# Editing an antibody Fv against a DUF2470 protein

The target was a DUF2470 domain-containing protein from Cytophagia: MTKFDQVNPAAFECLRAKLKSQGIELQGISGYLSKNGISLDFEYSEAEESLTISNLEVGFPASMIGMNKDKVLGILEKAISECRG

The starting binder was an antibody Fv: VH: EVQLVQSGAEVKKPGASVKVSCKASGYTFTDYYMHWVRQAPGQGLEWIGGIDPEIGKAKYRQKFQGRVTMTADTSTSTVYMELSSLRSEDTAVYYCARGYKDDEDYDSAGGFDVWGQGTLVTVSS VL: DVQVTQSPSSLSASVGDRVTITCRSSQSLDFLGHDRFLSWYLHKPGKAPQLLIYEVSNRASGVPDRFSGSGSGTDFTLTISSLQPEDFATYYCMQTKDYPLTFGQGTKVEIK

Structure prediction before any mutation:
């Protein structure tokens, strides 16, 4: 489980848009995502201004080209950081 | 010490099938993916597909879908690629190459780091 | 499919020269700020290909430091800082952002 702090509503919507441009739809403020062997649960709290990622798994076929949990979290961290400002 | 050893050259007629083997040694077979790449005469490298030898799942380039099958035998640490309905344009050297699987050890991330010696398949009438 | 195109298709150079090979992709290889989906290979006649550079700029084990990689987005470069006699070969880039994985057409480097 990984928690990203300082994600105000504008930053969360920015992240939603970035992911949508890559074909990944965040529906609502919580849910399950699965694409190309990457799966996770997400939960956004406006009150805490936080995004929580849990149950992250990286498998076939994304792992076949070198994707792993650390790389996915690093990509998310960078996208969130850009969205903060 | 890490080695991928492929089966010998094959001569086939159009319409036949060929099955090329790739035997791994010197590492934990199921810790890496296996890819197949070919090079036709005078051409560059072309990715055919890859397999997770632990679970037996494969991903193929679309143009080979329906003609290629990749399998793995963990008891012999061997991957096979079978290509059916051969045509003259399938004449090529076929390589197996291992690729990174999710591993905390960072020394082989992101590339095809070990390759087999290649297997020439000639398709002629 | 993502196409990658190398330039030049061939070159001739002397021992000690700096050699630069470029790889241009038909689509950005950036994914949410991550741009490490390119590797470089060396291929000599009668031998298997050899990994030189992975994730754009990291040298593979045992690869001399005269080889370096750089780039981002659609434009990537392999540089050989001081060409050696053993460096004559055909060089390929490969993108791993999208399936199918694709190689450039190759750059033949001849030592004069």
């Amino acid at each position: 489980m990984t928690k990203f702090d300082q994600v105000n509503p504008a930053a969360f919507e920015c992240l939603r848009a970035k992911l949508k441009s890559q074909g990944i739809e965040l529906q609502g403020i919580s849910g399950y995502l699965s694409k190309n062997g990457i799966s996770l649960d997400f939960e956004y709290s406006e009150a805490e201004e936080s995004l929580t990622i849990s149950n992250l798994e990286v498998g076939f076929p994304a792992s076949m080209i070198g994707m792993n949990k650390d790389k996915v979290l690093g990509i998310l961290e960078k996208a969130i950081s850009e969205c903060r400002g | 010490e890490v080695q991928l050893v492929q089966s010998g050259a094959e001569v086939k007629k159009p319409g036949a099938s060929v099955k090329v083997s790739c035997k791994a040694s010197g590492y934990t077979f199921t810790d890496y993916y296996m890819h197949w790449v070919r090079q036709a005469p005078g051409q560059g490298l072309e990715w055919i597909g890859g397999i997770d030898p632990e679970i037996g799942k494969a991903k193929y380039r679309q143009k080979f879908q329906g003609r290629v099958t990749m399998t793995a035998d963990t008891s012999t640490s061997t991957v096979y690629m079978e290509l059916s309905s051969l045509r003259s344009e399938d004449t090529a050297v076929y390589y197996c190459a291992r690729g990174y699987k999710d591993d905390e050890d960072y020394d082989s991330a992101g590339g095809f780091d070990v390759w087999g010696q290649g297997t020439l398949v000639t398709v002629s009438s | 499919d993502v196409q990658v195109t190398q330039s030049p298709s061939s070159l001739s150079a002397s021992v000690g020269d700096r050699v630069t090979i470029t790889c241009r992709s038909s689509q950005s290889l950036d994914f949410l700020g991550h741009d490490r989906f390119l590797s470089w290979y060396l291929h000599k006649p009668g031998k298997a290909p050899q990994l030189l550079i992975y994730e754009v700029s990291n040298r593979a084990s045992g690869v001399p430091d005269r080889f370096s990689g750089s780039g981002s987005g659609t434009d990537f470069t392999l540089t050989i800082s001081s060409l050696q006699p053993e460096d004559f070969a055909t060089y390929y880039c490969m993108q791993t952002k999208d399936y199918p994985l694709t190689f450039g057409q190759g750059t033949k480097v001849e030592i004069k």

The modelled site included target residues Phe60 to Asn68, a loop-and-helix stretch carrying the nonpolar Phe60, Pro61, Met64 and Ile65. Nearby target helices contributed Lys18, Gln22, Asp70, Lys71, Gly74, Ile75 and Lys78.

Every structure and binding outcome here was computed, and none was measured. Numbering runs sequentially along each chain, not by an antibody scheme. Each mutant was made from, and compared with, the best design so far, called the template. The first template was the starting Fv, which could not be placed reliably on the target.

## VH G50F and VH K57L

These edits put hydrophobic side chains in place of CDR-H2 Gly50 and Lys57, whose contacts were unknown. Predicted affinity fell. The mutant also lacked a dependable pose, leaving the loss unexplained.

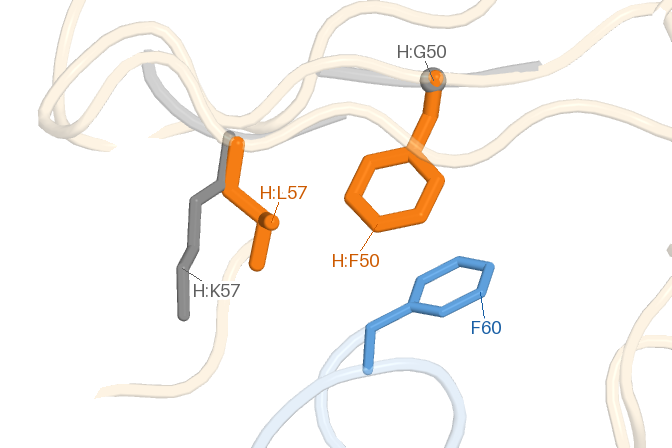
VH G50F and K57L are shown near target Phe60, with old side chains gray, new ones orange and target residues blue. The close-ups each come from a single predicted structure, whose polar contacts are dashed; the description keeps to bonds found in a majority of the models.

## VH K59R and VL L32G

VH Lys59, in CDR-H2, kept its charge as arginine, while VL Leu32, in CDR-L1, lost its side chain. Neither had established partners. The pair lowered predicted affinity, and the placement remained too uncertain to say why.

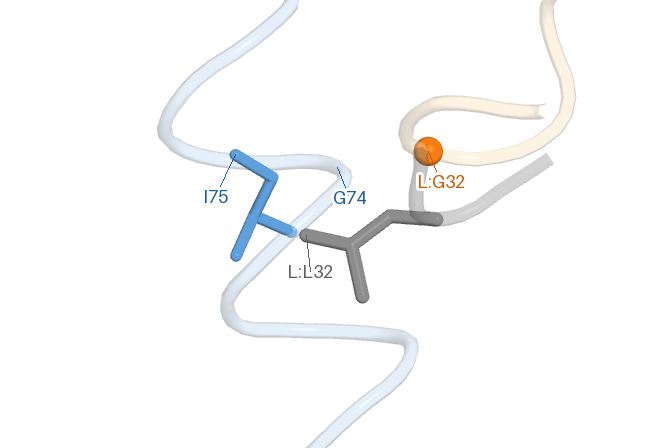
VL L32G is shown with target Gly74 and Ile75.

## VH K59W and VL L32E

The same residues, their contacts still undefined, became a bulky tryptophan and an acidic glutamate. Predicted affinity fell again. No trustworthy complex emerged, and neither edit could be singled out.

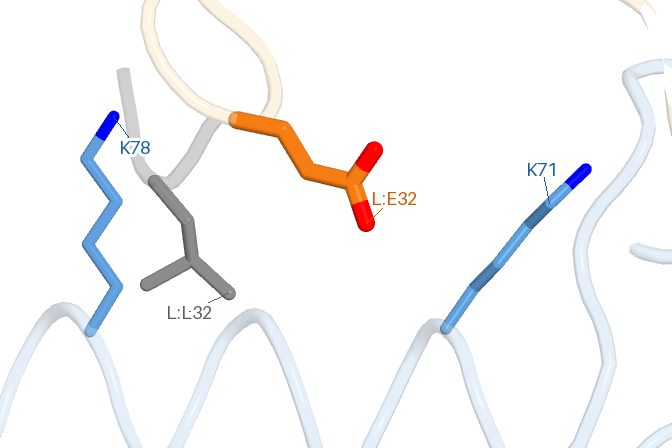
VL L32E appears with target Lys71 and Lys78.

## VH Y33R and VH K57V

This mutant added a positive charge at CDR-H1 Tyr33 and removed one at VH Lys57, neither of which had known contacts. The result was a fall in predicted affinity, with no settled pose to interpret.

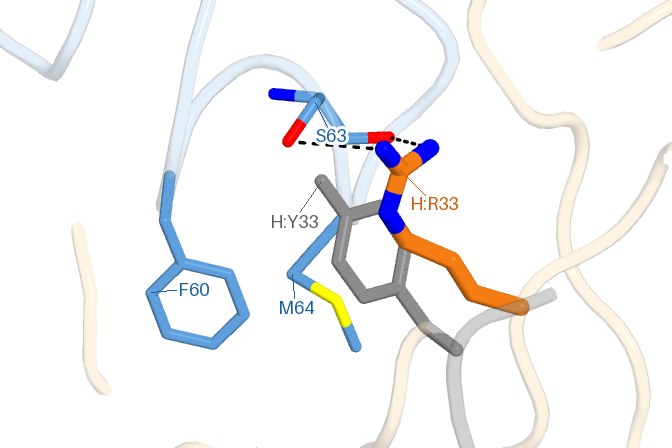
VH Y33R is drawn beside target Phe60, Ser63 and Met64.

## VH H35D

His35 in CDR-H1, also without assigned partners, became aspartate. Predicted affinity fell, so the starting Fv remained the template. This position is often partly buried in antibodies, where a charge could be costly, but the pose was too doubtful to confirm that.

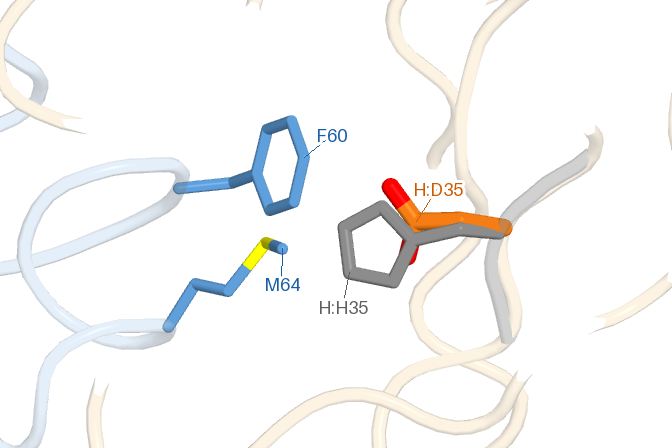
VH H35D is shown with target Phe60 and Met64.

## VH K101F

In CDR-H3, the flexible, charged Lys101, whose contacts were unknown, became an aromatic phenylalanine. Predicted affinity rose sharply, and this mutant became the template.

The Fv now had a credible pose, yet VH Phe101 made no consistent contact with the target. Direct contacts therefore did not explain the gain. The ring may have reshaped the loop, or removing a positive charge may have eased the approach to a lysine-bearing surface.

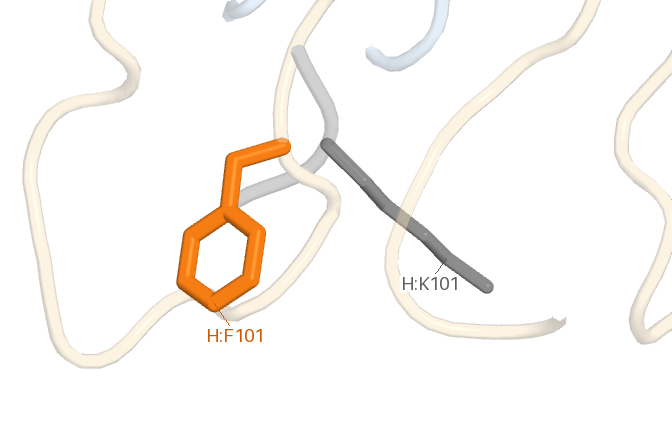
VH K101F is shown with no target residue near enough to draw.

## VH Y33E

VH Tyr33, here changed to glutamate, had hydrogen-bonded to target Ser63 and rested against both Ser63 and Met64. Predicted affinity fell steeply. The mutant could no longer be placed reliably, suggesting that a carboxylate was a poor substitute for a ring lying against methionine.

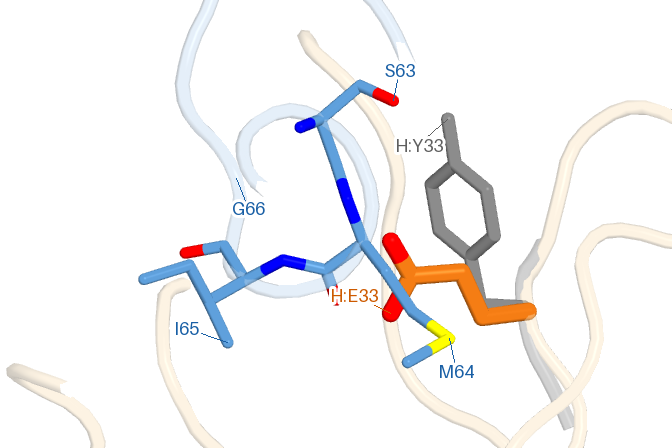
VH Y33E appears with target Ser63, Met64, Ile65 and Gly66.

## VH G50W and VH K59V

VH Gly50, which only grazed target Met64, became tryptophan. VH Lys59, which lay against target Phe60 and Pro61, became valine. A large fall in predicted affinity followed, and the pose became uncertain. Tryptophan may have crowded the interface, or valine may have lacked the reach of lysine's hydrocarbon stem.

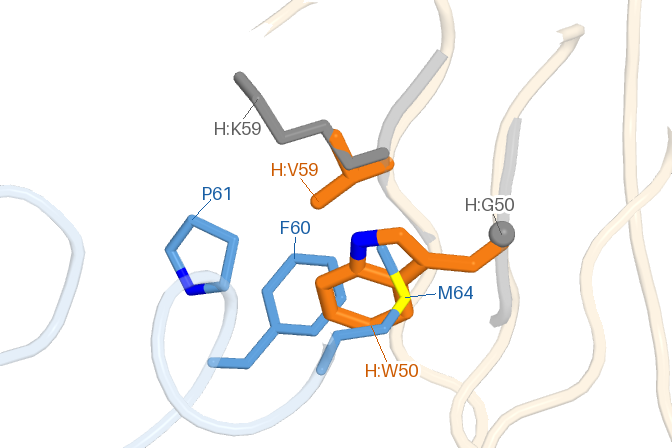
VH G50W and K59V are drawn with target Phe60, Pro61 and Met64.

## VH Y106R and VH G111Y

In CDR-H3, arginine replaced Tyr106, which had brushed target Asn68, and tyrosine replaced Gly111, which had no regular target partner. Predicted affinity rose, and both edits joined VH K101F in the template.

VH Arg106 hydrogen-bonded to the backbone of target Asp70 and lay over Gly74, where the absence of a side chain leaves room on the helix. VH Tyr111 made no lasting target contact, but VH Phe101 now met target Ile65 and Gly66. Arginine's reach offered a plausible explanation, although tyrosine could have helped by shaping the loop.

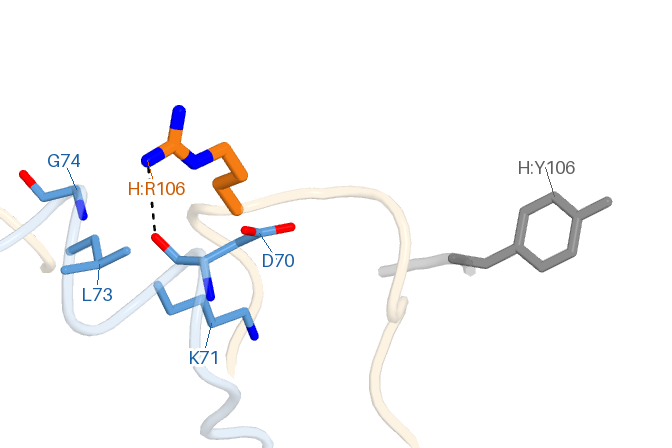
VH Y106R is shown with target Asp70, Lys71, Leu73 and Gly74.

## VH I55D and VH R106K

CDR-H2 Ile55, in glancing contact with target Phe60, became aspartate. VH Arg106, which engaged target Asp70 and Gly74, became lysine. Predicted affinity was essentially unchanged, and the template was kept.

VH Asp55 had no stable target contact, and VH Lys106 only skimmed target Lys71. The arginine's hydrogen bond thus seemed dispensable, unless the aspartate offset its loss.

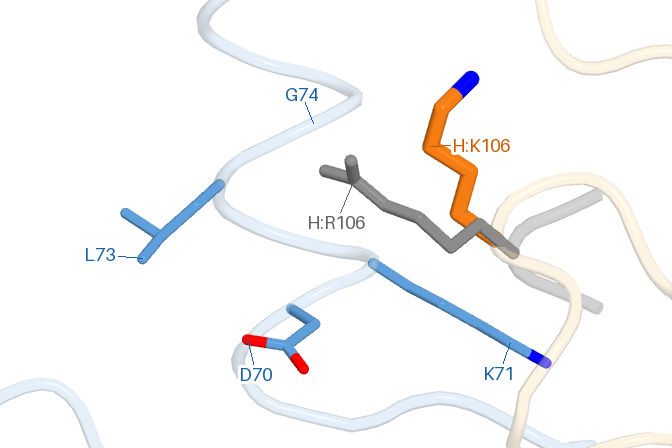
VH R106K appears with target Asp70, Lys71, Leu73 and Gly74.

## VL Y99T and VL L101Y

In CDR-L3, Tyr99 had hydrogen-bonded to the backbone of target Pro61 and covered Pro61, Met64 and Ile65, while Leu101 touched target Ile65. With threonine and tyrosine in their respective places, predicted affinity fell heavily.

VL Thr99 scarcely reached target Met64, although VL Tyr101 contacted Met64 and Ile65. A ring at 101 apparently could not replace the one at 99, and its bulk may have carried a cost of its own.

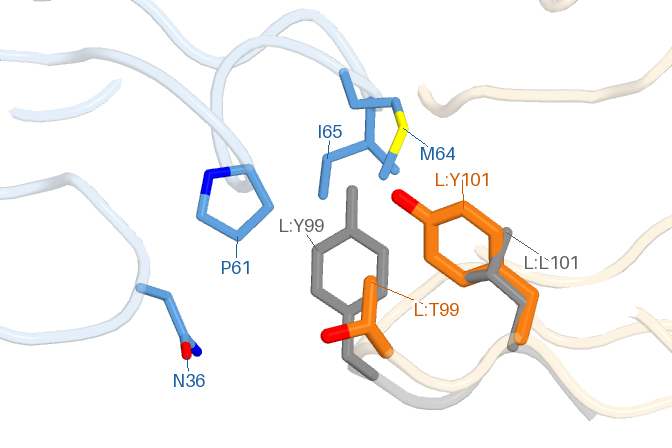
VL Y99T and L101Y are shown with target Asn36, Pro61, Met64 and Ile65.

## VL Y99F

This edit removed only the hydroxyl of VL Tyr99, the residue bonded to the backbone of target Pro61. Predicted affinity held about level, and the template retained tyrosine.

VL Phe99 still covered target Pro61, Met64 and Ile65, and VH Lys59 gained contact with Met64. The ring's packing therefore appeared to matter more than the hydrogen bond.

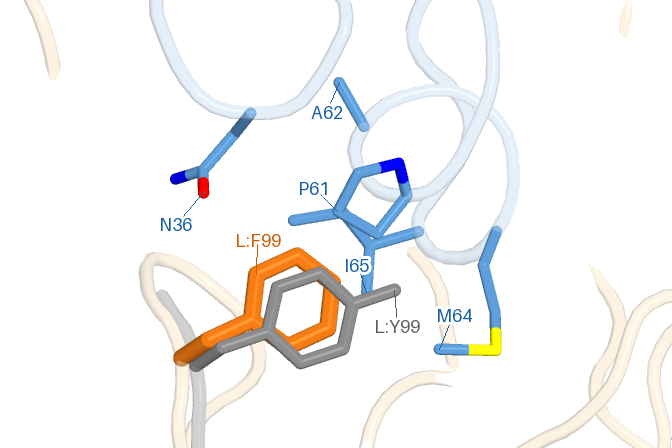
VL Y99F is drawn among target Asn36, Pro61, Ala62, Met64 and Ile65.

## VH Y33N and VL L32F

Asparagine replaced VH Tyr33, the partner of target Ser63 and Met64. Phenylalanine replaced VL Leu32, which had nestled against target Lys18, Gln22 and Ile75. Predicted affinity fell.

VL Phe32 kept those contacts and added target Leu19 and Ala79. VH Asn33 touched target Met64 and bonded to its backbone, but left Ser63. Neighbouring contacts shifted too: VH Asp52 moved from target Phe60 to Met64, VH His35 lost Met64, and VL Gly33 lost its backbone bond to target Lys78. The added packing probably failed to repay these disruptions, though the edits' separate effects were unresolved.

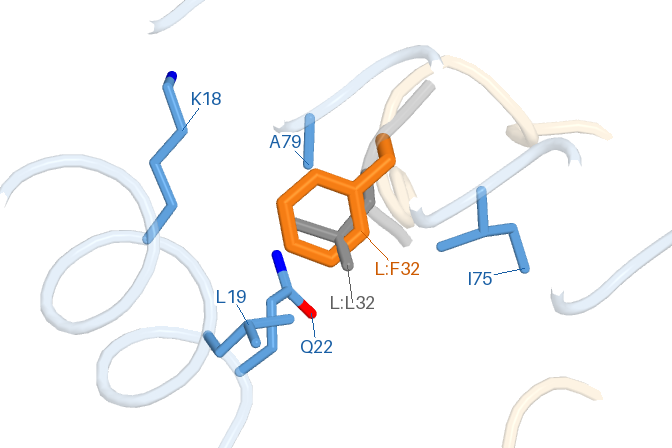
VL L32F appears with target Lys18, Leu19, Gln22, Ile75 and Ala79.

## VL T96W and VL K97L

CDR-L3 Thr96 had lightly touched target Ile65, and its neighbour Lys97 had hydrogen-bonded to target Gln22. Changing them to tryptophan and leucine made predicted affinity fall.

VL Trp96 pressed against target Ile65, while VL Leu97 only grazed it and had no bond to Gln22. VH Phe101 lost target Ile65 and Gly66, and VH Ser108 lost its bond to target Lys71. The new bulk may have displaced CDR-H3.

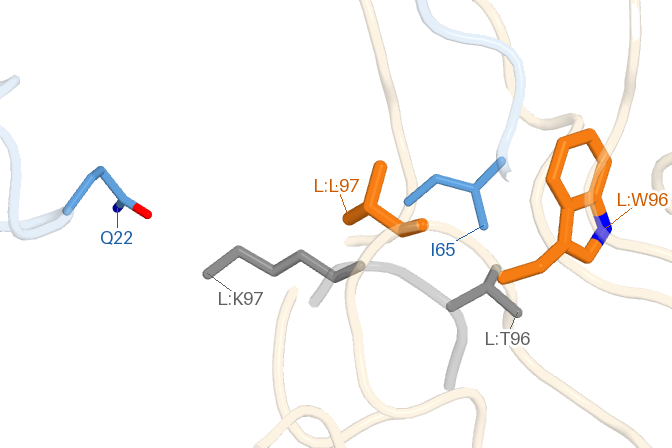
VL T96W and K97L are shown with target Gln22 and Ile65.

## VH Y33L

Leucine, nonpolar but without a ring or hydroxyl, replaced VH Tyr33 against target Ser63 and Met64. Predicted affinity fell far below the template's.

VH Leu33 kept target Met64 but lost Ser63. VH His35 and VL Tyr99 also parted from Met64, and VH Asp52 from target Phe60. Hydrophobicity alone seemed insufficient: tyrosine's shape and hydrogen bond probably helped align this target stretch with the surrounding loops.

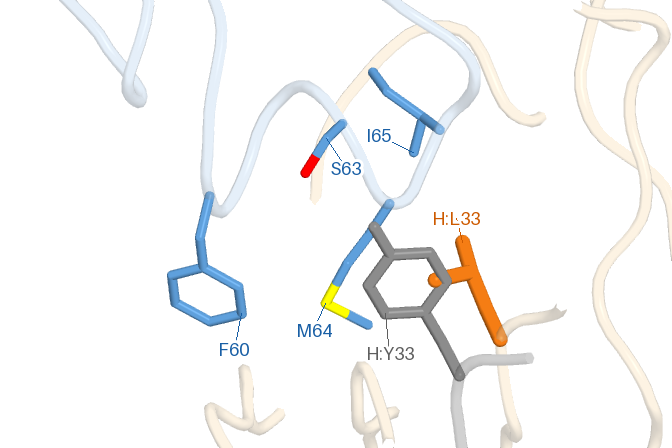
VH Y33L is drawn with target Phe60, Ser63, Met64 and Ile65.

## VH F101K and VL Y99F

VH Phe101, which lay on target Ile65 and Gly66, reverted to lysine. VL Tyr99, over target Pro61, Met64 and Ile65, became phenylalanine. Together the edits lowered predicted affinity.

VL Phe99 preserved the ring's packing, but VH Lys101 found no consistent partner. VH Asp102 and Asp107 gained bonds to target Asn68 and Lys71, respectively, while VH Ser108, VL Gly33 and VL Leu101 lost contacts. Because VL Y99F alone had been about neutral, the lysine was the likelier cause.

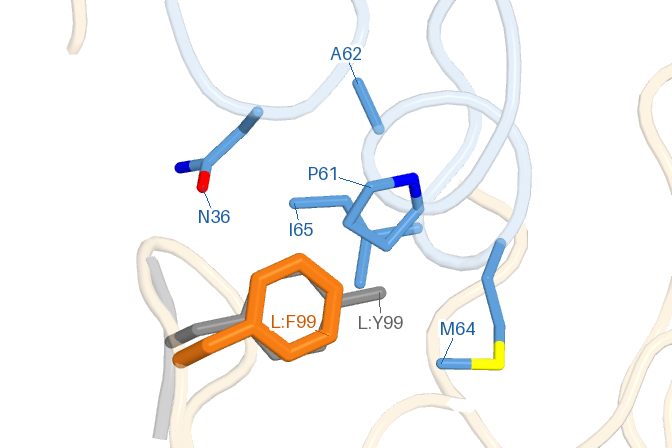
VL Y99F is shown beside target Asn36, Pro61, Ala62, Met64 and Ile65.

## The resulting design and the target's preferences

The best design carried VH K101F, Y106R and G111Y: VH: EVQLVQSGAEVKKPGASVKVSCKASGYTFTDYYMHWVRQAPGQGLEWIGGIDPEIGKAKYRQKFQGRVTMTADTSTSTVYMELSSLRSEDTAVYYCARGYFDDEDRDSAGYFDVWGQGTLVTVSS VL: DVQVTQSPSSLSASVGDRVTITCRSSQSLDFLGHDRFLSWYLHKPGKAPQLLIYEVSNRASGVPDRFSGSGSGTDFTLTISSLQPEDFATYYCMQTKDYPLTFGQGTKVEIK

Its predicted affinity was far above that of the starting Fv, although its interface was modelled with only moderate confidence.

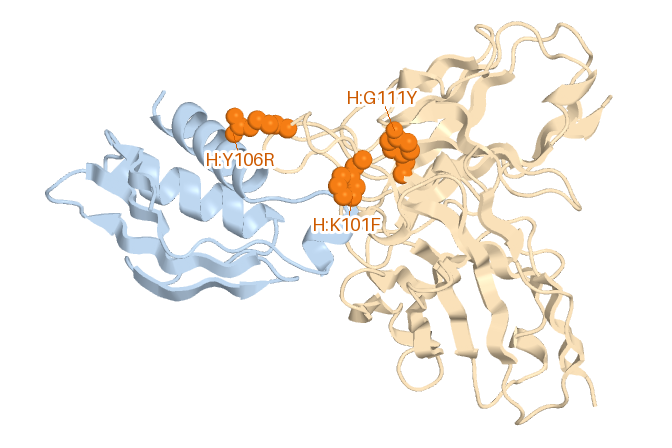
The whole complex is shown with the target pale blue, the binder pale orange and side chains that differ from the start as orange spheres.

The predictions favored aromatic side chains around target Pro61 to Gly66: tyrosine at VH 33, phenylalanine over lysine at VH 101, and either tyrosine or phenylalanine at VL 99. VH His35 and VL Leu101 supported this patch, while VH Asp52, Lys57 and Lys59 bordered target Phe60.

On the neighbouring helices, VL Phe31 and Leu32 covered target Gln22 and Ile75, with hydrogen bonds supplied by VL Gly33, VL Lys97, VH Arg106 and VH Ser108. A long basic side chain appeared to suit VH 106, though it was never tested alone.

The predictions disfavored replacing VH Tyr33 with glutamate or leucine, and putting aspartate at VH 35. Paired edits also argued, less directly, against bulky rings at VH 50, VL 96 and VL 101, against shrinking VL 99, and against replacing VH Lys59 or VL Leu32. Added hydrophobic contact did not raise predicted affinity when it came at the expense of existing contacts.